# Tuning a minibinder against an Acinetobacter DUF4435 protein

A phenylalanine near the end of the target sequence sits on a helix, where aromatic rings from the binder gather around it. The target is a DUF4435 domain-containing protein from Acinetobacter, possibly a single domain of it. The binder is a 90-residue minibinder with three helices and a strand that pairs with target strands on both sides. All structures and binding outcomes described here are computed, not measured.

Target sequence: MSLIAAGCRPNVLKVFEEIKDSNELNNCIFIVDQDTWIINGIPQKYTHNRILTTSGYSIENDVYIDSKIEDIIDTHKNINEYKSHLEKYITWFTLAISRNSSLKITPFKFFESENNINNFTSLNNGEIFNNQLHQDLINNYHYKLRGKNLLSFGAWFLNDMSTSGYFNTQSWMIQTPISIDNGHIQNLFNKVGELCPS

Starting binder: SSRSERRFERLVRRARDALRRLGLSDAVVAKLLRALAPYLRAVADDDDVADDDSPDAGASPAVAAFAAGFERRFGGSNASPTVLFDSGRD

Predicted starting complex, target first:
């Protein structure tokens, strides 16, 4: 069994395109983050049984869900306050998706000041807020937010709105795959196993 | 640096060996390695990556998660599939 880190989705898909017509395709399995495909749909040419995706936007979403990060937040903090902060961040994310702009604003940067919150959530002249997209993201943020943002949001809130502290995303990323049964990550590798010859 | 160059050469060798196990021609393997080279160079140059020959040293959290899930599911198996995965770099 060989595991090759190809860096990003375009590199994985590049290798798939090169071998998709060869007999060796049956010995190779491709795993990609969904990224914005979770919003826009998987392109038909990449709807293939040898191409598997994360359940959410990225593996970080699957970690967030599988480790039940919101149960940890509910244990240590006020979960309703967490969700209130998260809703403000999702308002920005809705705008960023609608604008096709950078999705990489961290929770720390977003909440640095009330001016930052207002600037990130202000409409441009003539812009119409996409209420349907916003409602979809509010209902499905576990899967549809950029996973690095989502996971770091949980850690940031647990660390009393600090970028450093006891809770860190690296620990969750390492521990979740080895300790959680029947989660999205285990199911992903079970699908890999179904594609292996027996 | 020479450390970075040694790491790049090792990553290229590992990728080449994995691609050759698919039975691809040397020409196709060379083409795929050229496509992957900028990524392998970036990994080799990453200051957060620990020194040579440590399989877990300097791995991004996403790479660590995939490696742990893979090892959990297939540890001790002689199964032959090659899994290429998106580590979420960008």
């Amino acid at each position: 069994m060989s595991l090759i880190a190809a860096g990003c989705r375009p590199n994985v898909l590049k290798v798939f395109e090169e071998i998709k017509d060869s007999n060796e395709l049956n010995n190779c399995i491709f795993i990609v983050d969904q990224d914005t495909w979770i919003i826009n749909g998987i392109p038909q040419k990449y709807t293939h049984n040898r191409i598997l995706t994360t359940s959410g936007y990225s593996i970080e979403n699957d970690v967030y869900i599988d480790s039940k990060i919101e149960d940890i937040i509910d244990t240590h903090k006020n979960i309703n306050e967490y969700k209130s902060h998260l809703e403000k961040y999702i308002t920005w994310f809705t705008l960023a998706i609608s604008r096709n702009s950078s999705l990489k604003i961290t929770p720390f940067k977003f909440f640095e000041s009330e001016n930052n919150i207002n600037n990130f959530t202000s409409l441009n002249n003539g812009e119409i807020f996409n209420n349907q997209l916003h409602q979809d993201l509010i209902n499905n943020y576990h899967y549809k937010l950029r996973g690095k943002n989502l996971l770091s949001f949980g850690a940031w809130f647990l660390n009393d709105m600090s970028t450093s502290g006891y809770f860190n995303t690296q620990s969750w990323m390492i521990q979740t795959p080895i300790s959680i049964d029947n989660g999205h990550i285990q199911n992903l590798f079970n699908k890999v196993g179904e594609l292996c010859p027996s | 640096s020479s450390r970075s160059e040694r790491r790049f050469e090792r990553l290229v060798r590992r990728a080449r060996d994995a691609l050759r196990r698919l039975g691809l021609s040397d020409a196709v393997v060379a083409k795929l390695l050229r496509a992957l080279a900028p990524y392998l160079r970036a990994v080799a140059d990453d200051d957060d990556v620990a020194d040579d020959d440590s399989p877990d040293a300097g791995a991004s959290p996403a790479v660590a998660a995939f490696a742990a899930g893979f090892e959990r599911r297939f540890g001790g198996s002689n199964a032959s599939p090659t899994v290429l995965f998106d580590s979420g770099r960008d």

Each variant is built on the best design so far and compared with it. Edits always refer to binder residues.

## The helices and the strand's far end

The first variant is K31Q/F66S. Lys31, on binder helix 2, forms a salt bridge with target Glu18, while Phe66, on helix 3, nestles among target Ile31, Ile59, Leu188 and Phe189. The pair is predicted to be very damaging. No reliable complex emerges, so new contacts cannot be read. Serine probably leaves a hydrophobic pocket empty, though losing the lysine's charge may also matter.

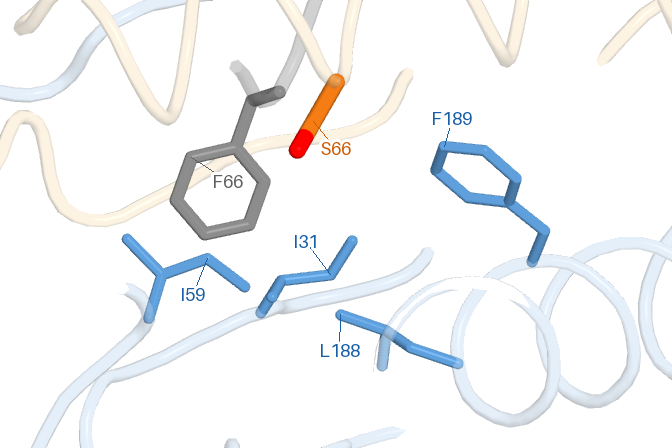
F66S beside target Ile31, Ile59, Leu188 and Phe189, with the old side chain gray, the new one orange and target residues blue. Throughout, dashed lines are the polar contacts of just the one model drawn; the text follows the consensus of the predictions, so the two can differ.

A18G/L24E/F74W changes Ala18, which touches target Ile4; Leu24, which touches target Ile19; and Phe74, which lies against target Met1, Phe189, Val192 and Gly193. This variant is predicted to bind far worse, and its placement is also uncertain. A helix loosened by glycine, a charge beside a nonpolar residue and an oversized ring are all plausible causes.

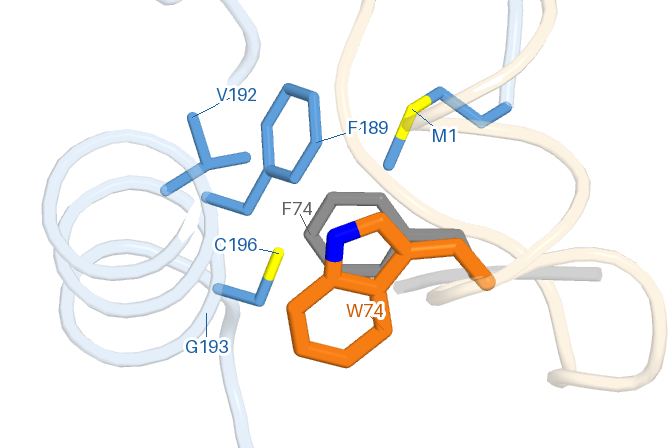
F74W among target Met1, Phe189, Val192, Gly193 and Cys196.

In L22E/F85I, the original Leu22 on helix 1 rests against target Glu24 and Asn27, and the strand's Phe85 covers target Leu3, Ile4 and Ala5. The combination is predicted to be highly advantageous and becomes the best design so far. Glu22 hydrogen-bonds to both the backbone and side chain of target Ser2. Ile85 keeps the strand pairing and reaches target Ile31. The new polar anchor may help, as may the preference of beta-branched residues for strands, but their effects are not separated.

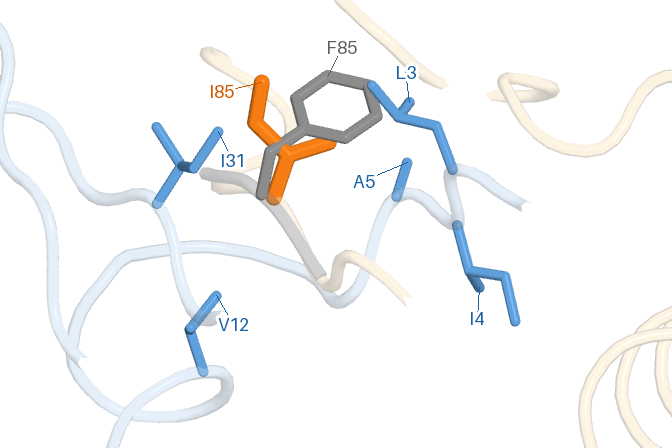
F85I with target Leu3, Ile4, Ala5, Val12 and Ile31.

R34S/G88D alters Arg34, which forms a salt bridge with target Glu18, and Gly88, whose backbone hydrogen-bonds to target Lys148. Together the edits are predicted to be very harmful. Ser34 finds no lasting partner, and Asp88 only grazes the lysine despite its opposite charge. The loop may need glycine's flexibility, or the lost salt bridge may be responsible.

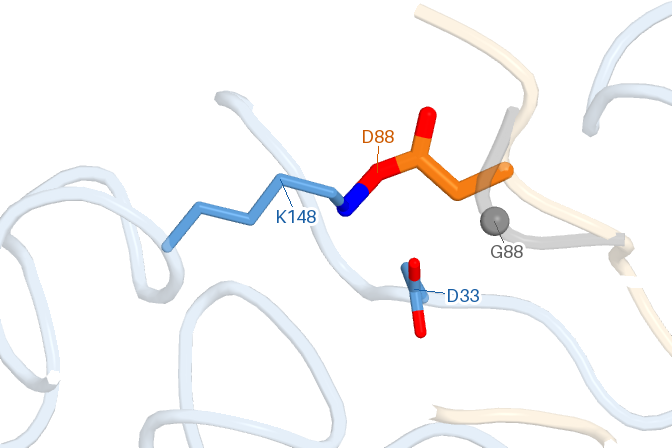
G88D near target Asp33 and Lys148.

## The paired strand and neighboring helix 3

Next comes F66Q/V83I/L84F. Phe66 fills its hydrophobic pocket, Val83 meets target Met1, Leu3, Ile29 and Ile31, and Leu84, on the strand's other face, meets target Ala6, Cys28 and Phe30. The variant is predicted to bind worse. Ile83 keeps the same partners and Phe84 adds target Ile4 and Val15, but Gln66 makes only faint contact. A polar residue in that pocket is the likeliest cause, consistent with the variant containing F66S.

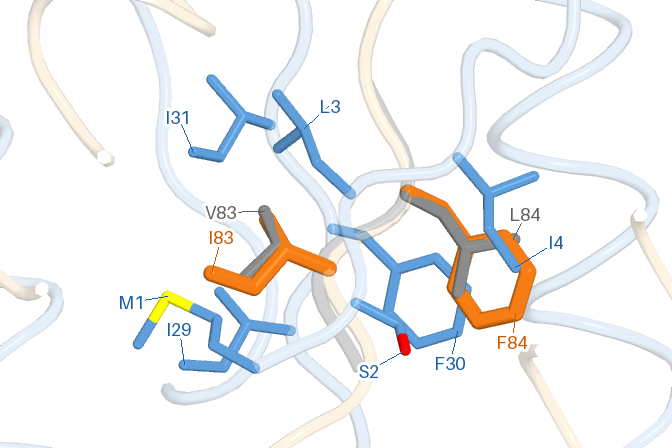
L84F and V83I between target Met1 to Ile4 and Ile29 to Ile31.

L19W/A79W/L84Y again replaces Leu84, along with Leu19, which touches target Ile4, and Ala79, which touches target Cys196 and pairs with the backbone of target Met1. These edits are predicted to be strongly damaging. Tyr84 preserves the strand pairing, but Trp19 scarcely reaches target Ile4 and Trp79 loses the backbone bond. The added bulk may be more than this region can accommodate.

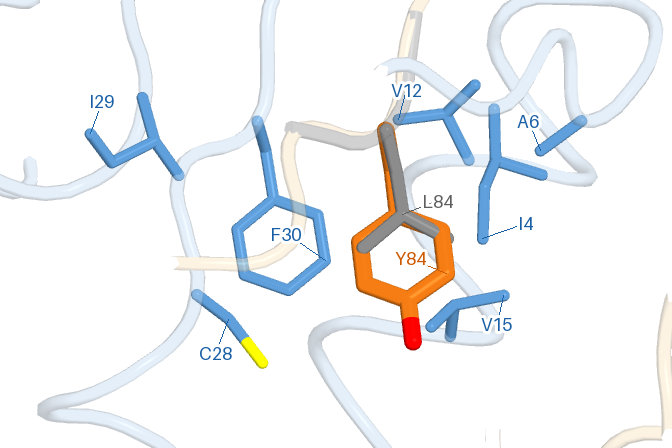
L84Y with target Ile4, Ala6, Val15, Cys28 and Phe30.

At the start of the strand, P81F/T82Y replaces Pro81, which sits against target Ile29, Cys196 and Pro197, and Thr82, whose side chain meets target Ile4. The result is predicted to bind much worse. Phe81 adds target Met1 and Asn27, Tyr82 shifts to target Ser2, and binder Ala35 and Pro55 lose backbone hydrogen bonds. The rings may gain local contact by nudging the rest of the binder out of place.

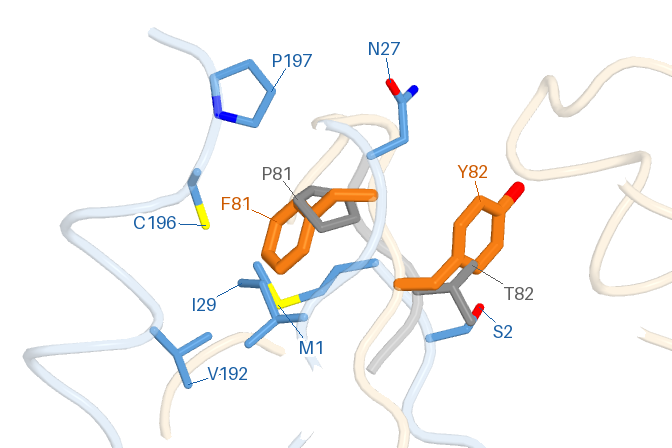
P81F and T82Y near target Met1, Ser2, Asn27, Ile29, Cys196 and Pro197.

On helix 3, P61L/A65V changes Pro61 and Ala65, both in contact with target Met173, the alanine also with target Ile174. The pair is predicted to be severely harmful, and no dependable bound arrangement results. This end of the helix may lie too close to the target for larger side chains, or may rely on proline and alanine for its shape.

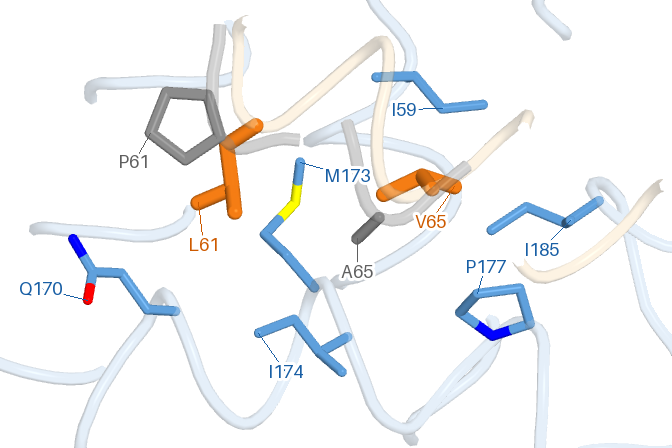
A65V and P61L facing target Ile59, Gln170, Met173 and Ile174.

P81V alone revisits the proline beside target Ile29, Cys196 and Pro197. It is predicted to be helpful and is carried forward. Val81 touches target Met1, Ile29 and Cys196 and forms a backbone hydrogen bond with target Ser2. Valine has the backbone NH that proline lacks and favors an extended shape, so it probably improves strand pairing without phenylalanine's bulk.

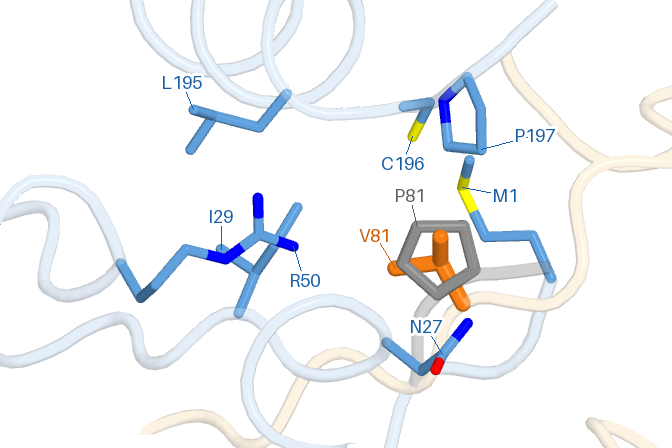
P81V with target Met1, Asn27, Ile29, Cys196 and Pro197.

## Helix 2 and the entrance to the strand

A35V enlarges Ala35 on helix 2, which touches target Val15 and hydrogen-bonds through its backbone to target Asn11. The edit is predicted to be tolerated, with no clear gain, and is not adopted here. Val35 spreads across target Lys14, Val15 and Glu18, but the backbone bond and binder Arg34's salt bridge disappear. Gains and losses may cancel.

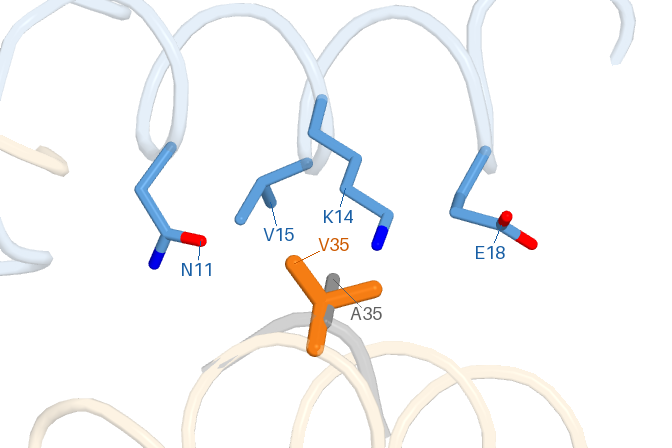
A35V against target Asn11, Lys14, Val15 and Glu18.

F74G/S80E removes the ring lying on target Met1, Phe189, Val192 and Gly193, and replaces Ser80, whose backbone bonds to target Asn27. This variant is predicted to bind far worse. Glu80 retains that bond, whereas Gly74 has no stable contact and binder Pro61 and Ala65 leave target Met173. The pattern suggests that the phenylalanine helps seat all of helix 3.

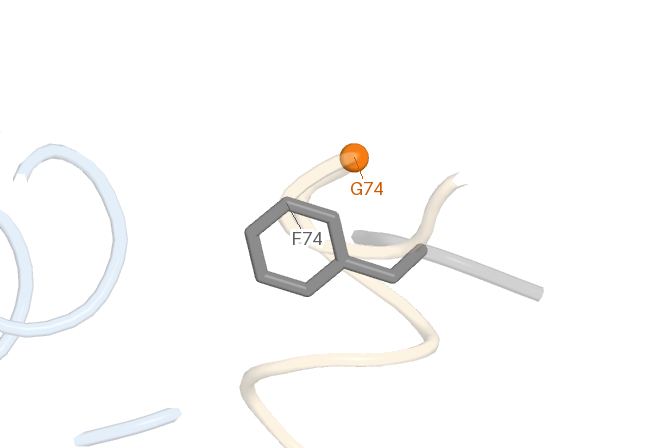
F74G with the old binder laid onto the new pose and no target residue close enough to draw.

T82V swaps a hydroxyl for a methyl group at Thr82, which touches target Ile4 and pairs with target Asn27 and Ile29. The swap is predicted to be harmless but no improvement, so threonine stays. Val82 keeps those contacts and adds target Cys28. A compact, beta-branched shape seems to matter more here than the hydroxyl.

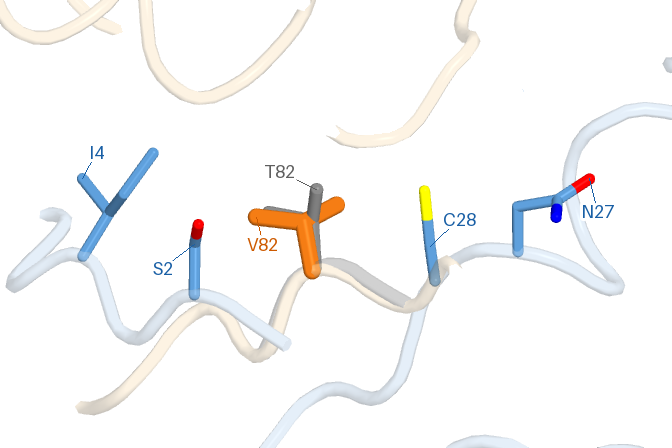
T82V beside target Ser2, Ile4, Asn27 and Cys28.

L32I/A35V/D56M changes Leu32, which rests on target Ile19; Ala35, next to target Val15; and the loop residue Asp56, which just brushes target Ala5. The set is predicted to be advantageous, and all three edits are kept. Ile32 adds target Val15, Val35 covers target Lys14, Val15 and Glu18, and Met56 lies along target Leu3, Ile4 and Ala5. Broader nonpolar packing is a reasonable explanation. Because A35V alone changes little, the gain probably needs at least one of the other edits.

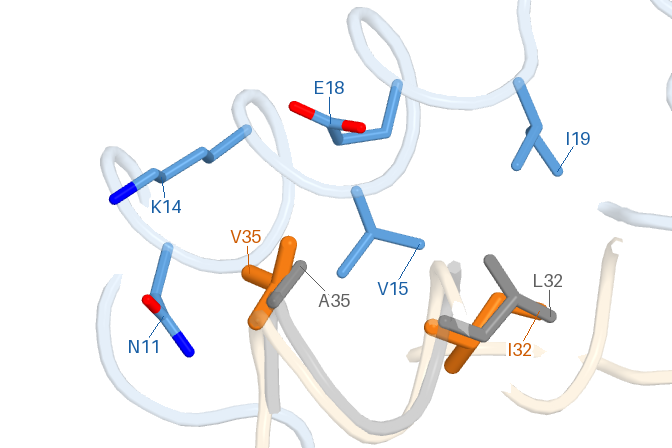
A35V and L32I along target Asn11, Lys14, Val15, Glu18 and Ile19.

## The loops and the rim

R72I/D86E edits Arg72, which leans on target Ile178, and Asp86, which contacts target Cys8, Arg9 and Val32 and bonds to the backbone of target Asp33. The variant is predicted to bind about as well and is set aside. Ile72 keeps the same partner, suggesting that charge is dispensable there. Glu86 bonds to the backbones of target Arg9 and Asp33, while remaining near the latter's negative charge.

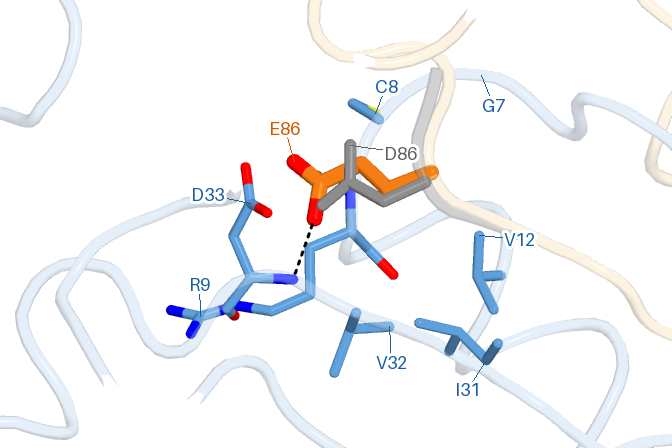
D86E with target Cys8, Arg9, Ile31, Val32 and Asp33.

Y39T/V83Y/D86I replaces that same aspartate, together with Tyr39, which covers target Ala6 and Gly7, and Val83, which pairs with target Ser2 and Ile4. The combination is predicted to be very damaging. Thr39 finds a hydrogen bond to target Asn11, but Tyr83 and Ile86 lose their backbone bonds and only skim the surface. Tyrosine may pry the strand loose, and isoleucine cannot reproduce a carboxylate's hydrogen bonds, though no single edit is isolated.

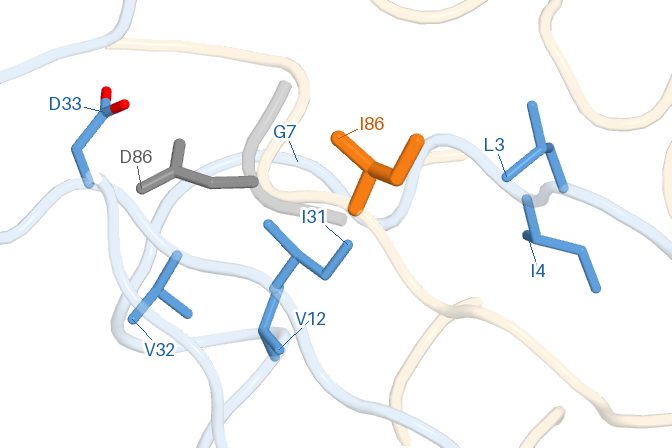
D86I near target Gly7, Val12, Ile31, Val32 and Asp33.

S80A trims Ser80, now only in glancing contact with target Asn27. The edit is predicted to be neutral and is not retained. Ala80 bonds to that asparagine through its backbone, as serine and glutamate also can, so the side chain probably contributes little.

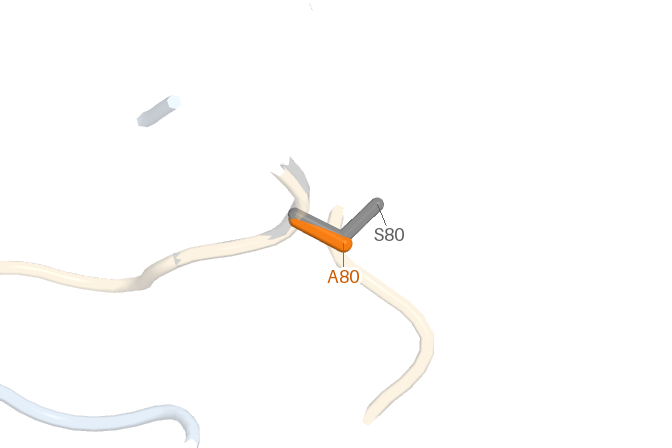
S80A, with no target residue near enough to be shown.

Y39F/P55L changes Tyr39, over target Ala6 and Gly7, and Pro55, which touches target Ile4 and pairs with target Ala5. The pair is predicted to be tolerated without benefit, leaving the best design so far unchanged. Both replacements reproduce the old contacts, suggesting that neither the tyrosine hydroxyl nor the proline ring is required.

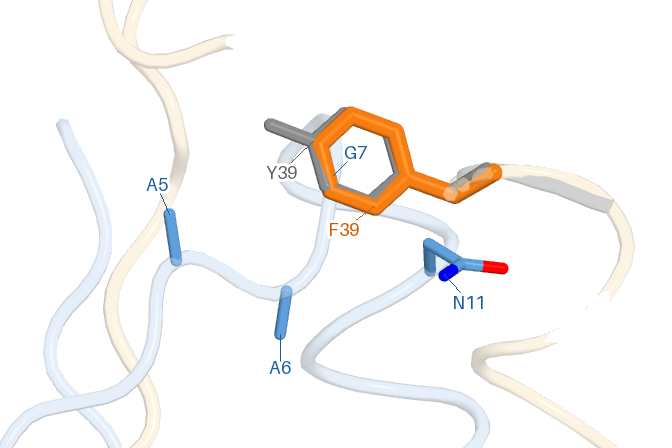
Y39F beside target Ala5, Ala6, Gly7 and Asn11.

## The whole interface

The best design overall carries L22E/L32I/A35V/D56M/P81V/F85I. It is predicted to bind far better than the start, with a confidently modelled interface.

Final binder: SSRSERRFERLVRRARDALRREGLSDAVVAKILRVLAPYLRAVADDDDVADDDSPMAGASPAVAAFAAGFERRFGGSNASVTVLIDSGRD

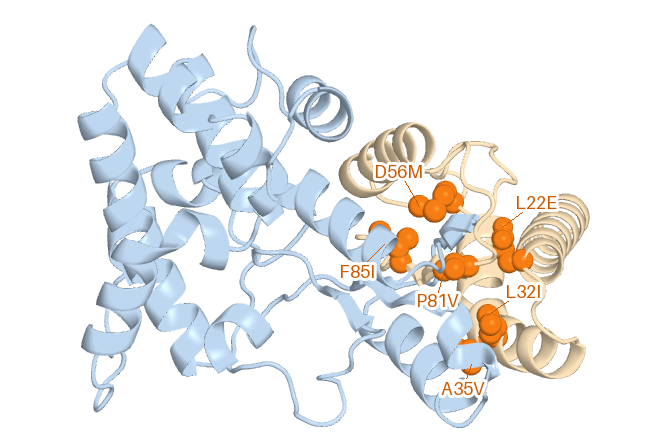
The final complex, with the target pale blue, the binder pale orange and side chains that differ from the start as orange spheres.

The predictions favor a binder strand, positions 81 to 85, hydrogen-bonded between target Ser2 to Ala6 and Asn27 to Ile31. It suits compact, mostly beta-branched side chains: valine at 81 and 83, threonine or valine at 82, leucine at 84 and isoleucine at 85. Beyond it, the favored designs keep an acidic residue at 86 and glycine at 88.

On binder helix 3, they keep Phe66 and Phe74 around target Phe189, with small residues at 61 and 65 facing target Met173. They also carry nonpolar side chains at binder positions 32, 35 and 56, Glu22 beside target Ser2, and Arg34 opposite target Glu18. Binder positions 39, 55, 72 and 80 allow some variation.

The predictions argue against adding aromatic bulk to the strand, replacing either anchoring phenylalanine with a small or polar residue, and enlarging the start of helix 3. Many of these preferences rest on grouped edits, so they are firmer as an overall pattern than as rules for single positions.